Client: The target is Ivy, a lysozyme inhibitor from Ancylobacter: MQAAARLALVLAVGGTLHASPTQAQGTMPARPHLYELISREPYRSTWNRLIAPVLKNDRWLKGARGVWVPLQPVALNGVRVNIYVLCKPTGCVYGKISAIFAADGHRAYGAFRNATGTQILGSPPLAEHKALLAALH

The starting antibody Fv is: VH: QVQLVQSGAEVKKPGASVKVSCKASGYNFRFYLINWVRQATGQGLEWMGWITFIGGYTGYAQKFQGRVTMTRNTSISTAYMELSSLRSEDTAVYYCARSYILSFSRGDNYWGQGTTVTVSS VL: QSVLTQPPSVSAAPGQKVTISCSGSSSNTLGNYVSWYQQLPGTAPKLLIYDANKRPSGIPDRFSGSKSGTSATLGITGLQTGDEADYYCGTPDVSLDDGLVFGGGTKLTVL

Modelled complex:
Amino acid sequence: MQAAARLALVLAVGGTLHASPTQAQGTMPARPHLYELISREPYRSTWNRLIAPVLKNDRWLKGARGVWVPLQPVALNGVRVNIYVLCKPTGCVYGKISAIFAADGHRAYGAFRNATGTQILGSPPLAEHKALLAALH
Amino acid sequence: QVQLVQSGAEVKKPGASVKVSCKASGYNFRFYLINWVRQATGQGLEWMGWITFIGGYTGYAQKFQGRVTMTRNTSISTAYMELSSLRSEDTAVYYCARSYILSFSRGDNYWGQGTTVTVSS
Amino acid sequence: QSVLTQPPSVSAAPGQKVTISCSGSSSNTLGNYVSWYQQLPGTAPKLLIYDANKRPSGIPDRFSGSKSGTSATLGITGLQTGDEADYYCGTPDVSLDDGLVFGGGTKLTVL
């Protein structure tokens, strides 16, 4: 509960801030790094399931062993979502993955590129599919 | 300015270990790794492995697997290469060199000055 | 393991042109990532060419590179006595966890 958000309605009546809640106006929500996110269930199991088709040849994906690439959240169907982007430690040209997790952490979608080409992971819906591919570039 | 400064020359006996340091400065370590490359007198360049500062990830050449350990101390911006069970054929100059990881461009490639390691009985 | 083959030596007179070849096996996998290095006597290698044909800032345009298939070429025009050095090609190799493979080196003698 943010007092500022409930107070935005109170503030509009005469005792609170007008215009908008402070957190909604001027701050970006904090998000964990991918390695922190997948250190806990259900994200750990969901991640392992997502990468299973490519893990044999790209073991660096286990535990998100790589270089995190910051990316601004994107709007998908009116909802702001975090896209996690990770590069192989030796360079993005040798391996790069983008991933989106469902809010409950039980589903994930991804796109993975390495020297052999690009694979779509987890059967994403169209909007997620496009966003995941765009995040690889 | 970018610099890679290596530790001084070492003389070792067979069976000993050596640990060479490479102090990095003047750039954002997050986007680079450090390669270790050696060169015996009159011979070509031989890649030994790489290490990232962020995460401490490594990859070693098969020839050195089991004898080489690469580490780093991010607080002092220093990478290390340790080679154990030294033999006379490990006598070489050992170089550290950085590589960029975020794009296809590799237009900057900085090398340390080299560290001479001599292995003799 | 991957092997990059270079001629052991080349020579030419000041002012002339020389080329140095670098031939890989078909297992060299990242075609446009060939680099060339100059090593002057007693010094660390210095990058001359990256991505097969690009020069870093500060490298004069008399140094050039090209690649066709598994073969790459370093060209040096307007040779100077200060170009006398060892020259190495190198490329990352996926089979070595993207580690570097170097050619054996070519000694350039200027007259």

Where does it sit?

Consultant: On Ivy's loops around Arg65 to Pro70 and Lys88 to Gly91, and the helical Cys92 to Tyr94. Numbering is sequential along each chain; binder residues carry VH or VL, and all others are Ivy's. Every structure and outcome here is computed, not measured.

Client: The opening round puts tyrosine in place of VH Phe31 and phenylalanine in place of VL Val94.

Consultant: Neither original residue touches Ivy consistently. The pair ranks worse, so the start remains the baseline. No reliable pose emerges to explain why.

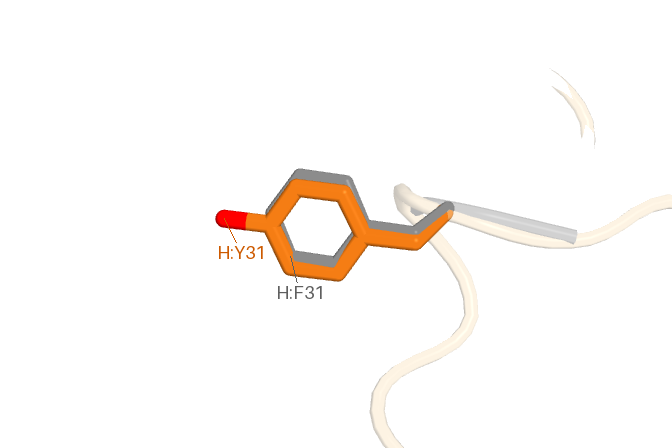
Tyrosine (orange) in place of VH Phe31 (gray) on the baseline pose, with no Ivy residue (otherwise blue) near enough to draw. Throughout, dashed lines are the polar contacts of just the one model drawn; the text counts only contacts that most of the models share.

Client: And tyrosine in place of both VH Phe31 and VL Pro92?

Consultant: The proline rests against Ivy's Tyr94. This also ranks worse and is dropped. Its placement is uncertain, leaving the cause open.

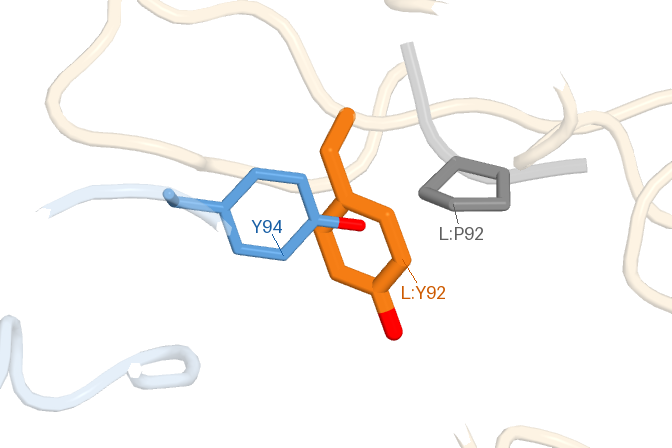
Tyrosine in place of VL Pro92, beside Ivy's Tyr94.

Client: What about lysine in place of VH Phe104, glutamate in place of VH Asn109 and tyrosine in place of VL Pro92?

Consultant: The phenylalanine meets Val93 and the proline Tyr94, while the asparagine has no stable contact. The trio ranks better and becomes the baseline. The lysine grazes Val93 and His137, the glutamate stays unengaged, and the tyrosine lies against Tyr94. VH Phe31 and VH Ile54 now reach Val67, so broader hydrophobic contact may help, though no single change can be credited.

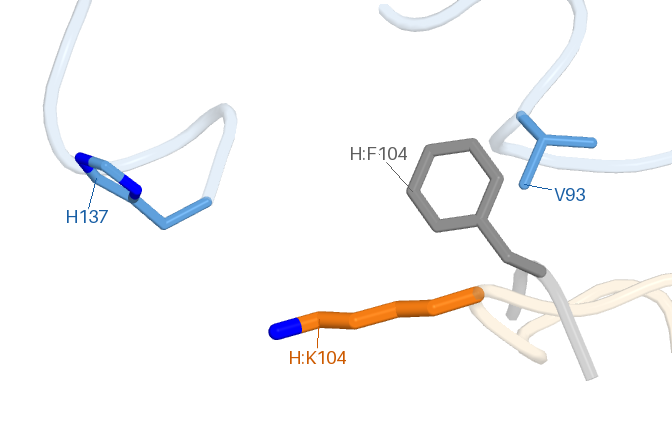
Lysine in place of VH Phe104, with Ivy's Val93 and His137.

Client: Leucine in place of VH Ser99, with proline in place of VH Arg106?

Consultant: The serine has no regular partner, but the arginine leans on Tyr94 and hydrogen-bonds to it and to Thr90's backbone. The result ranks far worse. There is no dependable pose, but proline cannot donate those bonds and may distort CDR-H3.

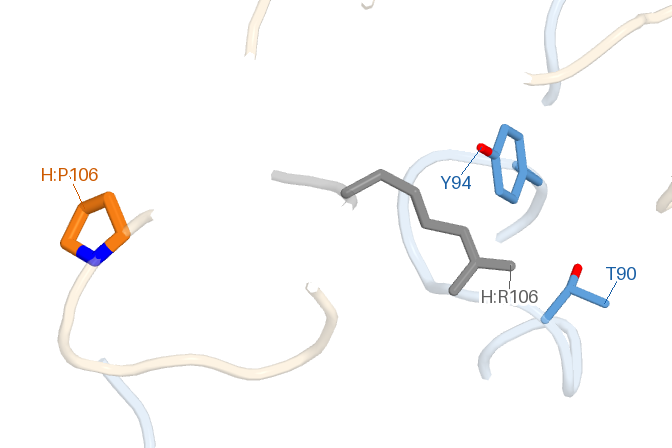
Proline in place of VH Arg106, overlaid on the baseline pose by Ivy's Thr90 and Tyr94.

Client: Glutamine in place of VH Tyr57 and tyrosine in place of VL Asp98?

Consultant: VH Tyr57 covers Arg65, Gly66 and Pro89, hydrogen-bonding to Gly66's backbone. The aspartate forms a salt bridge with Lys88, hydrogen-bonds to Thr90 and touches Tyr94. This round ranks far worse, with no trustworthy placement. Losing either the flat ring or the charge pair could be responsible.

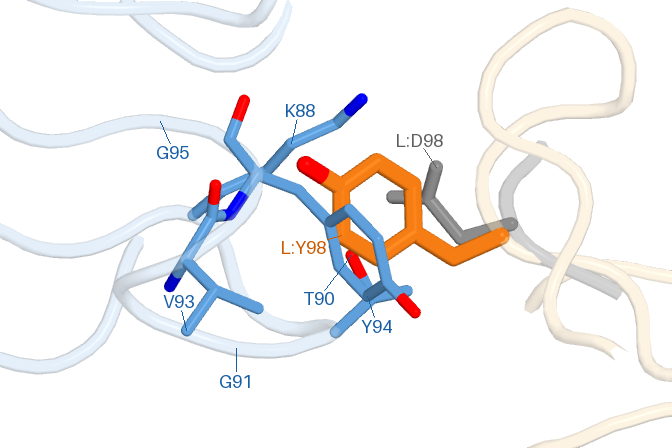
Tyrosine in place of VL Asp98, overlaid on the baseline pose near Ivy's Lys88, Thr90 and Tyr94.

Client: How about threonine in place of VH Arg30 and arginine in place of VH Tyr57?

Consultant: VH Arg30 only brushes His33 and Trp68, while the tyrosine covers the patch just described. The variant ranks far worse. Its pose is unresolved, but trading a ring for a positive charge near Arg65 is plausibly unfavorable.

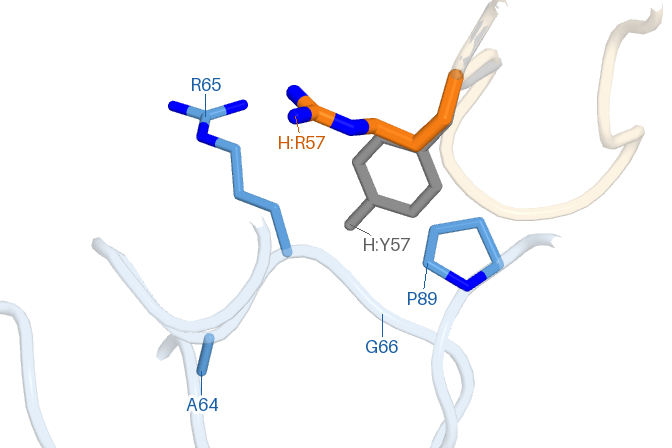
Arginine in place of VH Tyr57, overlaid on the baseline pose near Ivy's Arg65, Gly66 and Pro89.

Client: Phenylalanine in place of VH Leu102 and tryptophan in place of VH Arg106?

Consultant: The leucine skims Val67, Val69 and Cys92; the arginine bonds to Thr90 and Tyr94. Together the changes rank far worse, and the baseline stands. Without a credible pose, I can only suggest that the rings crowd the site or that arginine's bonds are missed.

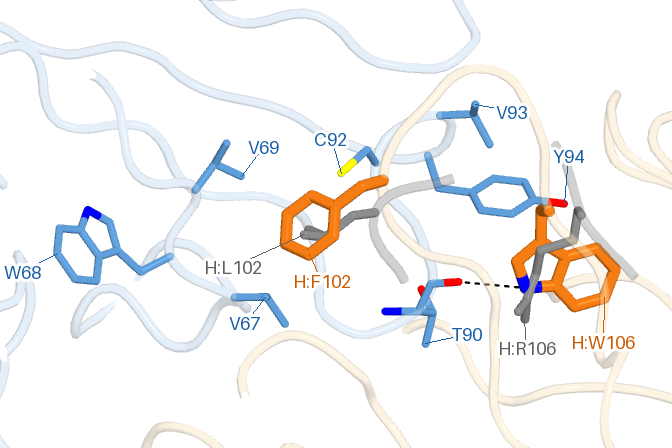
Tryptophan in place of VH Arg106 and phenylalanine in place of VH Leu102, near Ivy's Val67, Thr90, Cys92 and Tyr94.

Client: What of phenylalanine in place of VH Tyr57 and serine in place of VH Tyr100?

Consultant: VH Tyr57 has its ring contacts and Gly66 bond, while VH Tyr100 has no lasting contact. This ranks better, and both changes are kept. The phenylalanine still covers Arg65, Gly66 and Pro89 without the bond, suggesting the ring matters more than the hydroxyl. The serine remains unengaged. VH Thr52 gains Val67 and VL Tyr92 gains Thr90, while VL Asp98 loses its Thr90 bond and Tyr94 contact.

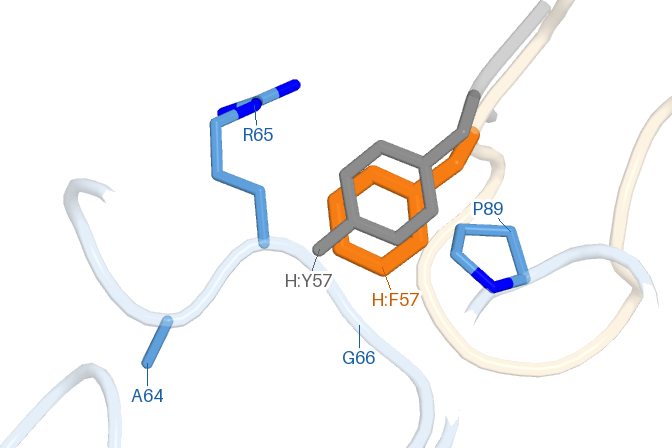
Phenylalanine in place of VH Tyr57, with Ivy's Arg65, Gly66 and Pro89.

Client: Tyrosine in place of VH Phe31, now with leucine in place of VL Gly31?

Consultant: The phenylalanine by now touches Val67 and Pro70; the glycine has no steady partner. The pair ranks better and is carried forward. The tyrosine keeps Val67, and although the new leucine finds no contact, neighboring VL Leu30 reaches Tyr94. The benefit may be indirect. Since this tyrosine also appears in two losing rounds, context seems to matter.

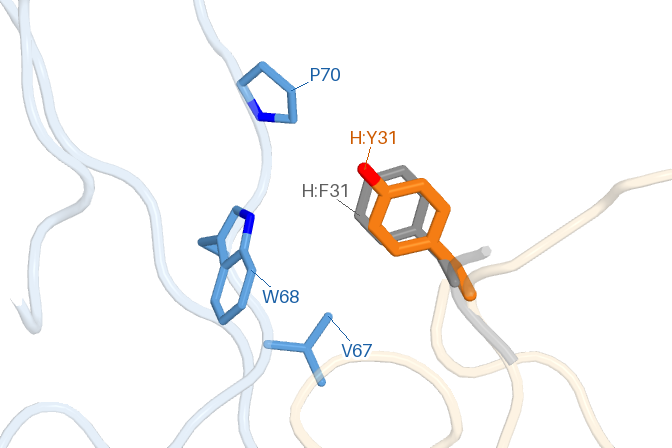
Tyrosine in place of VH Phe31, near Ivy's Val67, Trp68 and Pro70.

Client: And phenylalanine in place of both VL Tyr33 and VL Val94?

Consultant: The tyrosine sits against Ivy's Val93 and Tyr94, while the valine is unengaged. Ranking better, this becomes the baseline. VL Phe33 keeps both contacts and adds Ala115, and VL Phe94 settles against Lys88, Thr90 and Tyr94. The added packing probably outweighs what VL Leu30 loses at Tyr94 and VL Asp98 at Lys88.

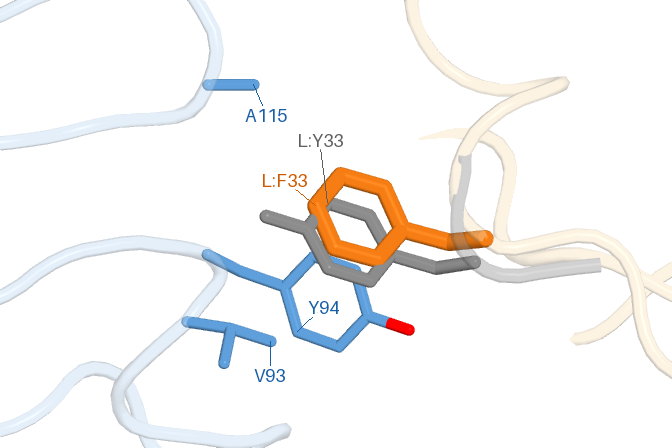
Phenylalanine in place of VL Tyr33, with Ivy's Val93, Tyr94 and Ala115.

Client: Valine in place of VH Gly55 and tyrosine in place of VL Phe94?

Consultant: The glycine just reaches Trp68, and the phenylalanine spans Lys88, Thr90 and Tyr94. This ranks far worse. The binder shifts: the valine meets Trp68, VH Ile54 loses Val67 and Trp68, and the new tyrosine hydrogen-bonds to Asp58 instead of packing. Either the added bulk or the hydroxyl may drive the move.

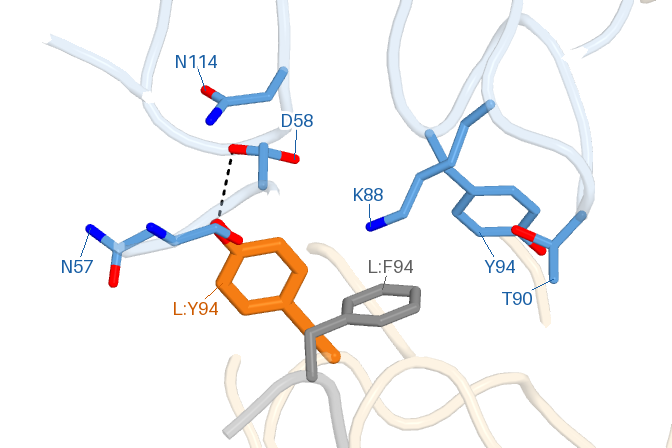
Tyrosine in place of VL Phe94, with Ivy's Asp58, Lys88, Thr90 and Tyr94.

Client: Valine in place of VH Leu33, aspartate in place of VH Ser103 and methionine in place of VL Phe33?

Consultant: The leucine contacts Thr90, the serine grazes Cys92 and Val93, and the phenylalanine covers Val93, Tyr94 and Ala115. The set ranks far worse. In a shifted pose, the valine meets Pro89, the methionine keeps only Tyr94, and the aspartate bonds to Val93's backbone and pairs with Arg113. These and other new contacts apparently cannot offset lost packing, including at Val67 and Thr90.

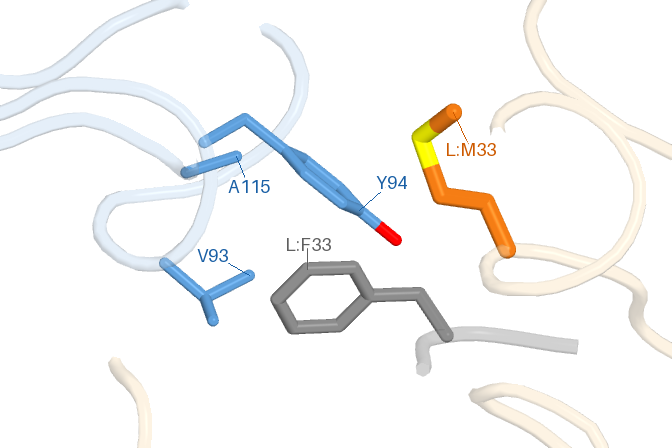
Methionine in place of VL Phe33, beside Ivy's Val93, Tyr94 and Ala115.

Client: Tryptophan in place of VH Tyr31, methionine in place of VH Arg106 and tyrosine in place of VL Phe94?

Consultant: VH Tyr31 touches Val67, the arginine lies along Val93 and bonds to Tyr94, and the phenylalanine spans Lys88, Thr90 and Tyr94. This too ranks far worse. The pose moves, with the tryptophan on Pro70, the methionine disengaged and the new tyrosine merely brushing Asn57 and Lys88. Lost contact around Ivy's Tyr94 is a likely cause.

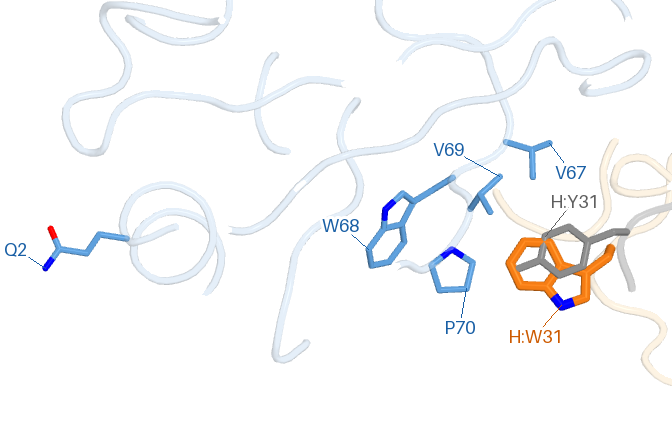
Tryptophan in place of VH Tyr31, near Ivy's Val67, Trp68 and Pro70.

Client: Leucine in place of VH Tyr32 and phenylalanine in place of VH Lys104?

Consultant: Neither holds a stable contact in the baseline. The variant ranks far worse and cannot be placed reliably. The contacts do not explain this.

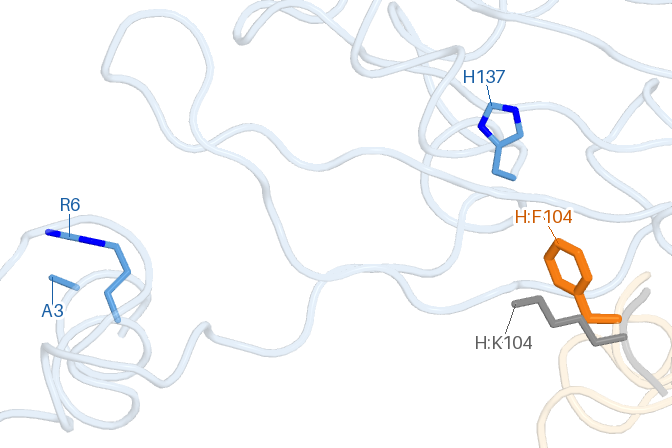
Phenylalanine in place of VH Lys104, with Ivy's Ala3, Arg6 and His137.

Client: Tryptophan in place of VH Phe57, leucine in place of VL Phe33 and tyrosine in place of VL Phe94?

Consultant: Those rings cover the patches around Gly66, Val93 and Lys88, respectively. The combination ranks far worse and is discarded. The tryptophan keeps the old contacts, the leucine loses Ala115, and the tyrosine bonds to Asp58 and Asn114. Its hydroxyl may again draw the ring off its patch, though no round isolates that change.

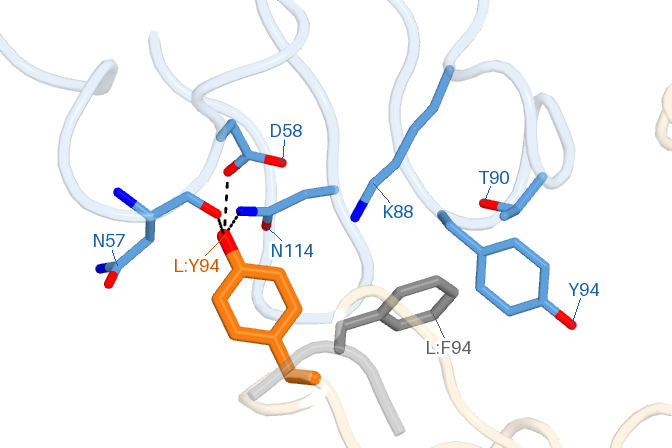
Tyrosine in place of VL Phe94, with Ivy's Asp58, Lys88, Tyr94 and Asn114.

Client: Which design is best overall?

Consultant: The baseline from round ten, which ranks far better than the start and has a confidently predicted interface: VH: QVQLVQSGAEVKKPGASVKVSCKASGYNFRYYLINWVRQATGQGLEWMGWITFIGGFTGYAQKFQGRVTMTRNTSISTAYMELSSLRSEDTAVYYCARSSILSKSRGDEYWGQGTTVTVSS VL: QSVLTQPPSVSAAPGQKVTISCSGSSSNTLLNFVSWYQQLPGTAPKLLIYDANKRPSGIPDRFSGSKSGTSATLGITGLQTGDEADYYCGTYDFSLDDGLVFGGGTKLTVL

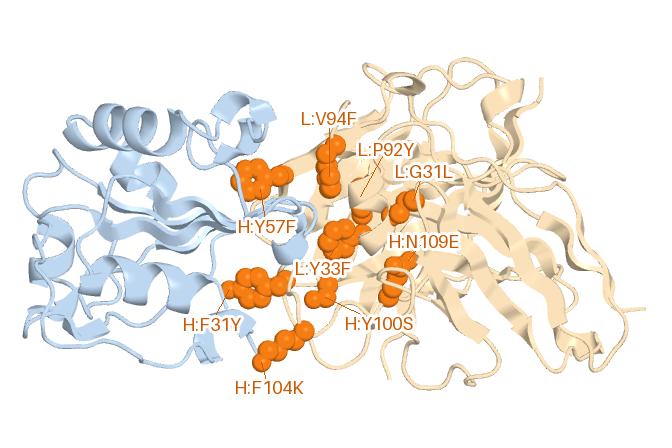
The final complex, with Ivy pale blue, the binder pale orange and side chains that differ from the start as orange spheres.

Client: So what does Ivy want from a binder?

Consultant: The predictions favor aromatic rings around its Tyr94, supplied by VL Phe33, VL Tyr92 and VL Phe94, plus a hydrogen bond from VH Arg106. They favor a flat ring at VH 57 over Arg65, Gly66 and Pro89, and aromatic or hydrophobic cover for Val67 from VH Tyr31 and VH Ile54. In the middle, VH Leu33, VH Trp50 and VH Thr52 enclose Pro89 and Thr90, while VH Ile101 bonds backbone to backbone with Cys92.

They disfavor designs that replace VH Arg106, put glutamine or arginine at VH 57, remove the ring at VL 33 or put tyrosine at VL 94, though each comes bundled with other changes. Above all, they argue against gaining polar contacts at the expense of this packing.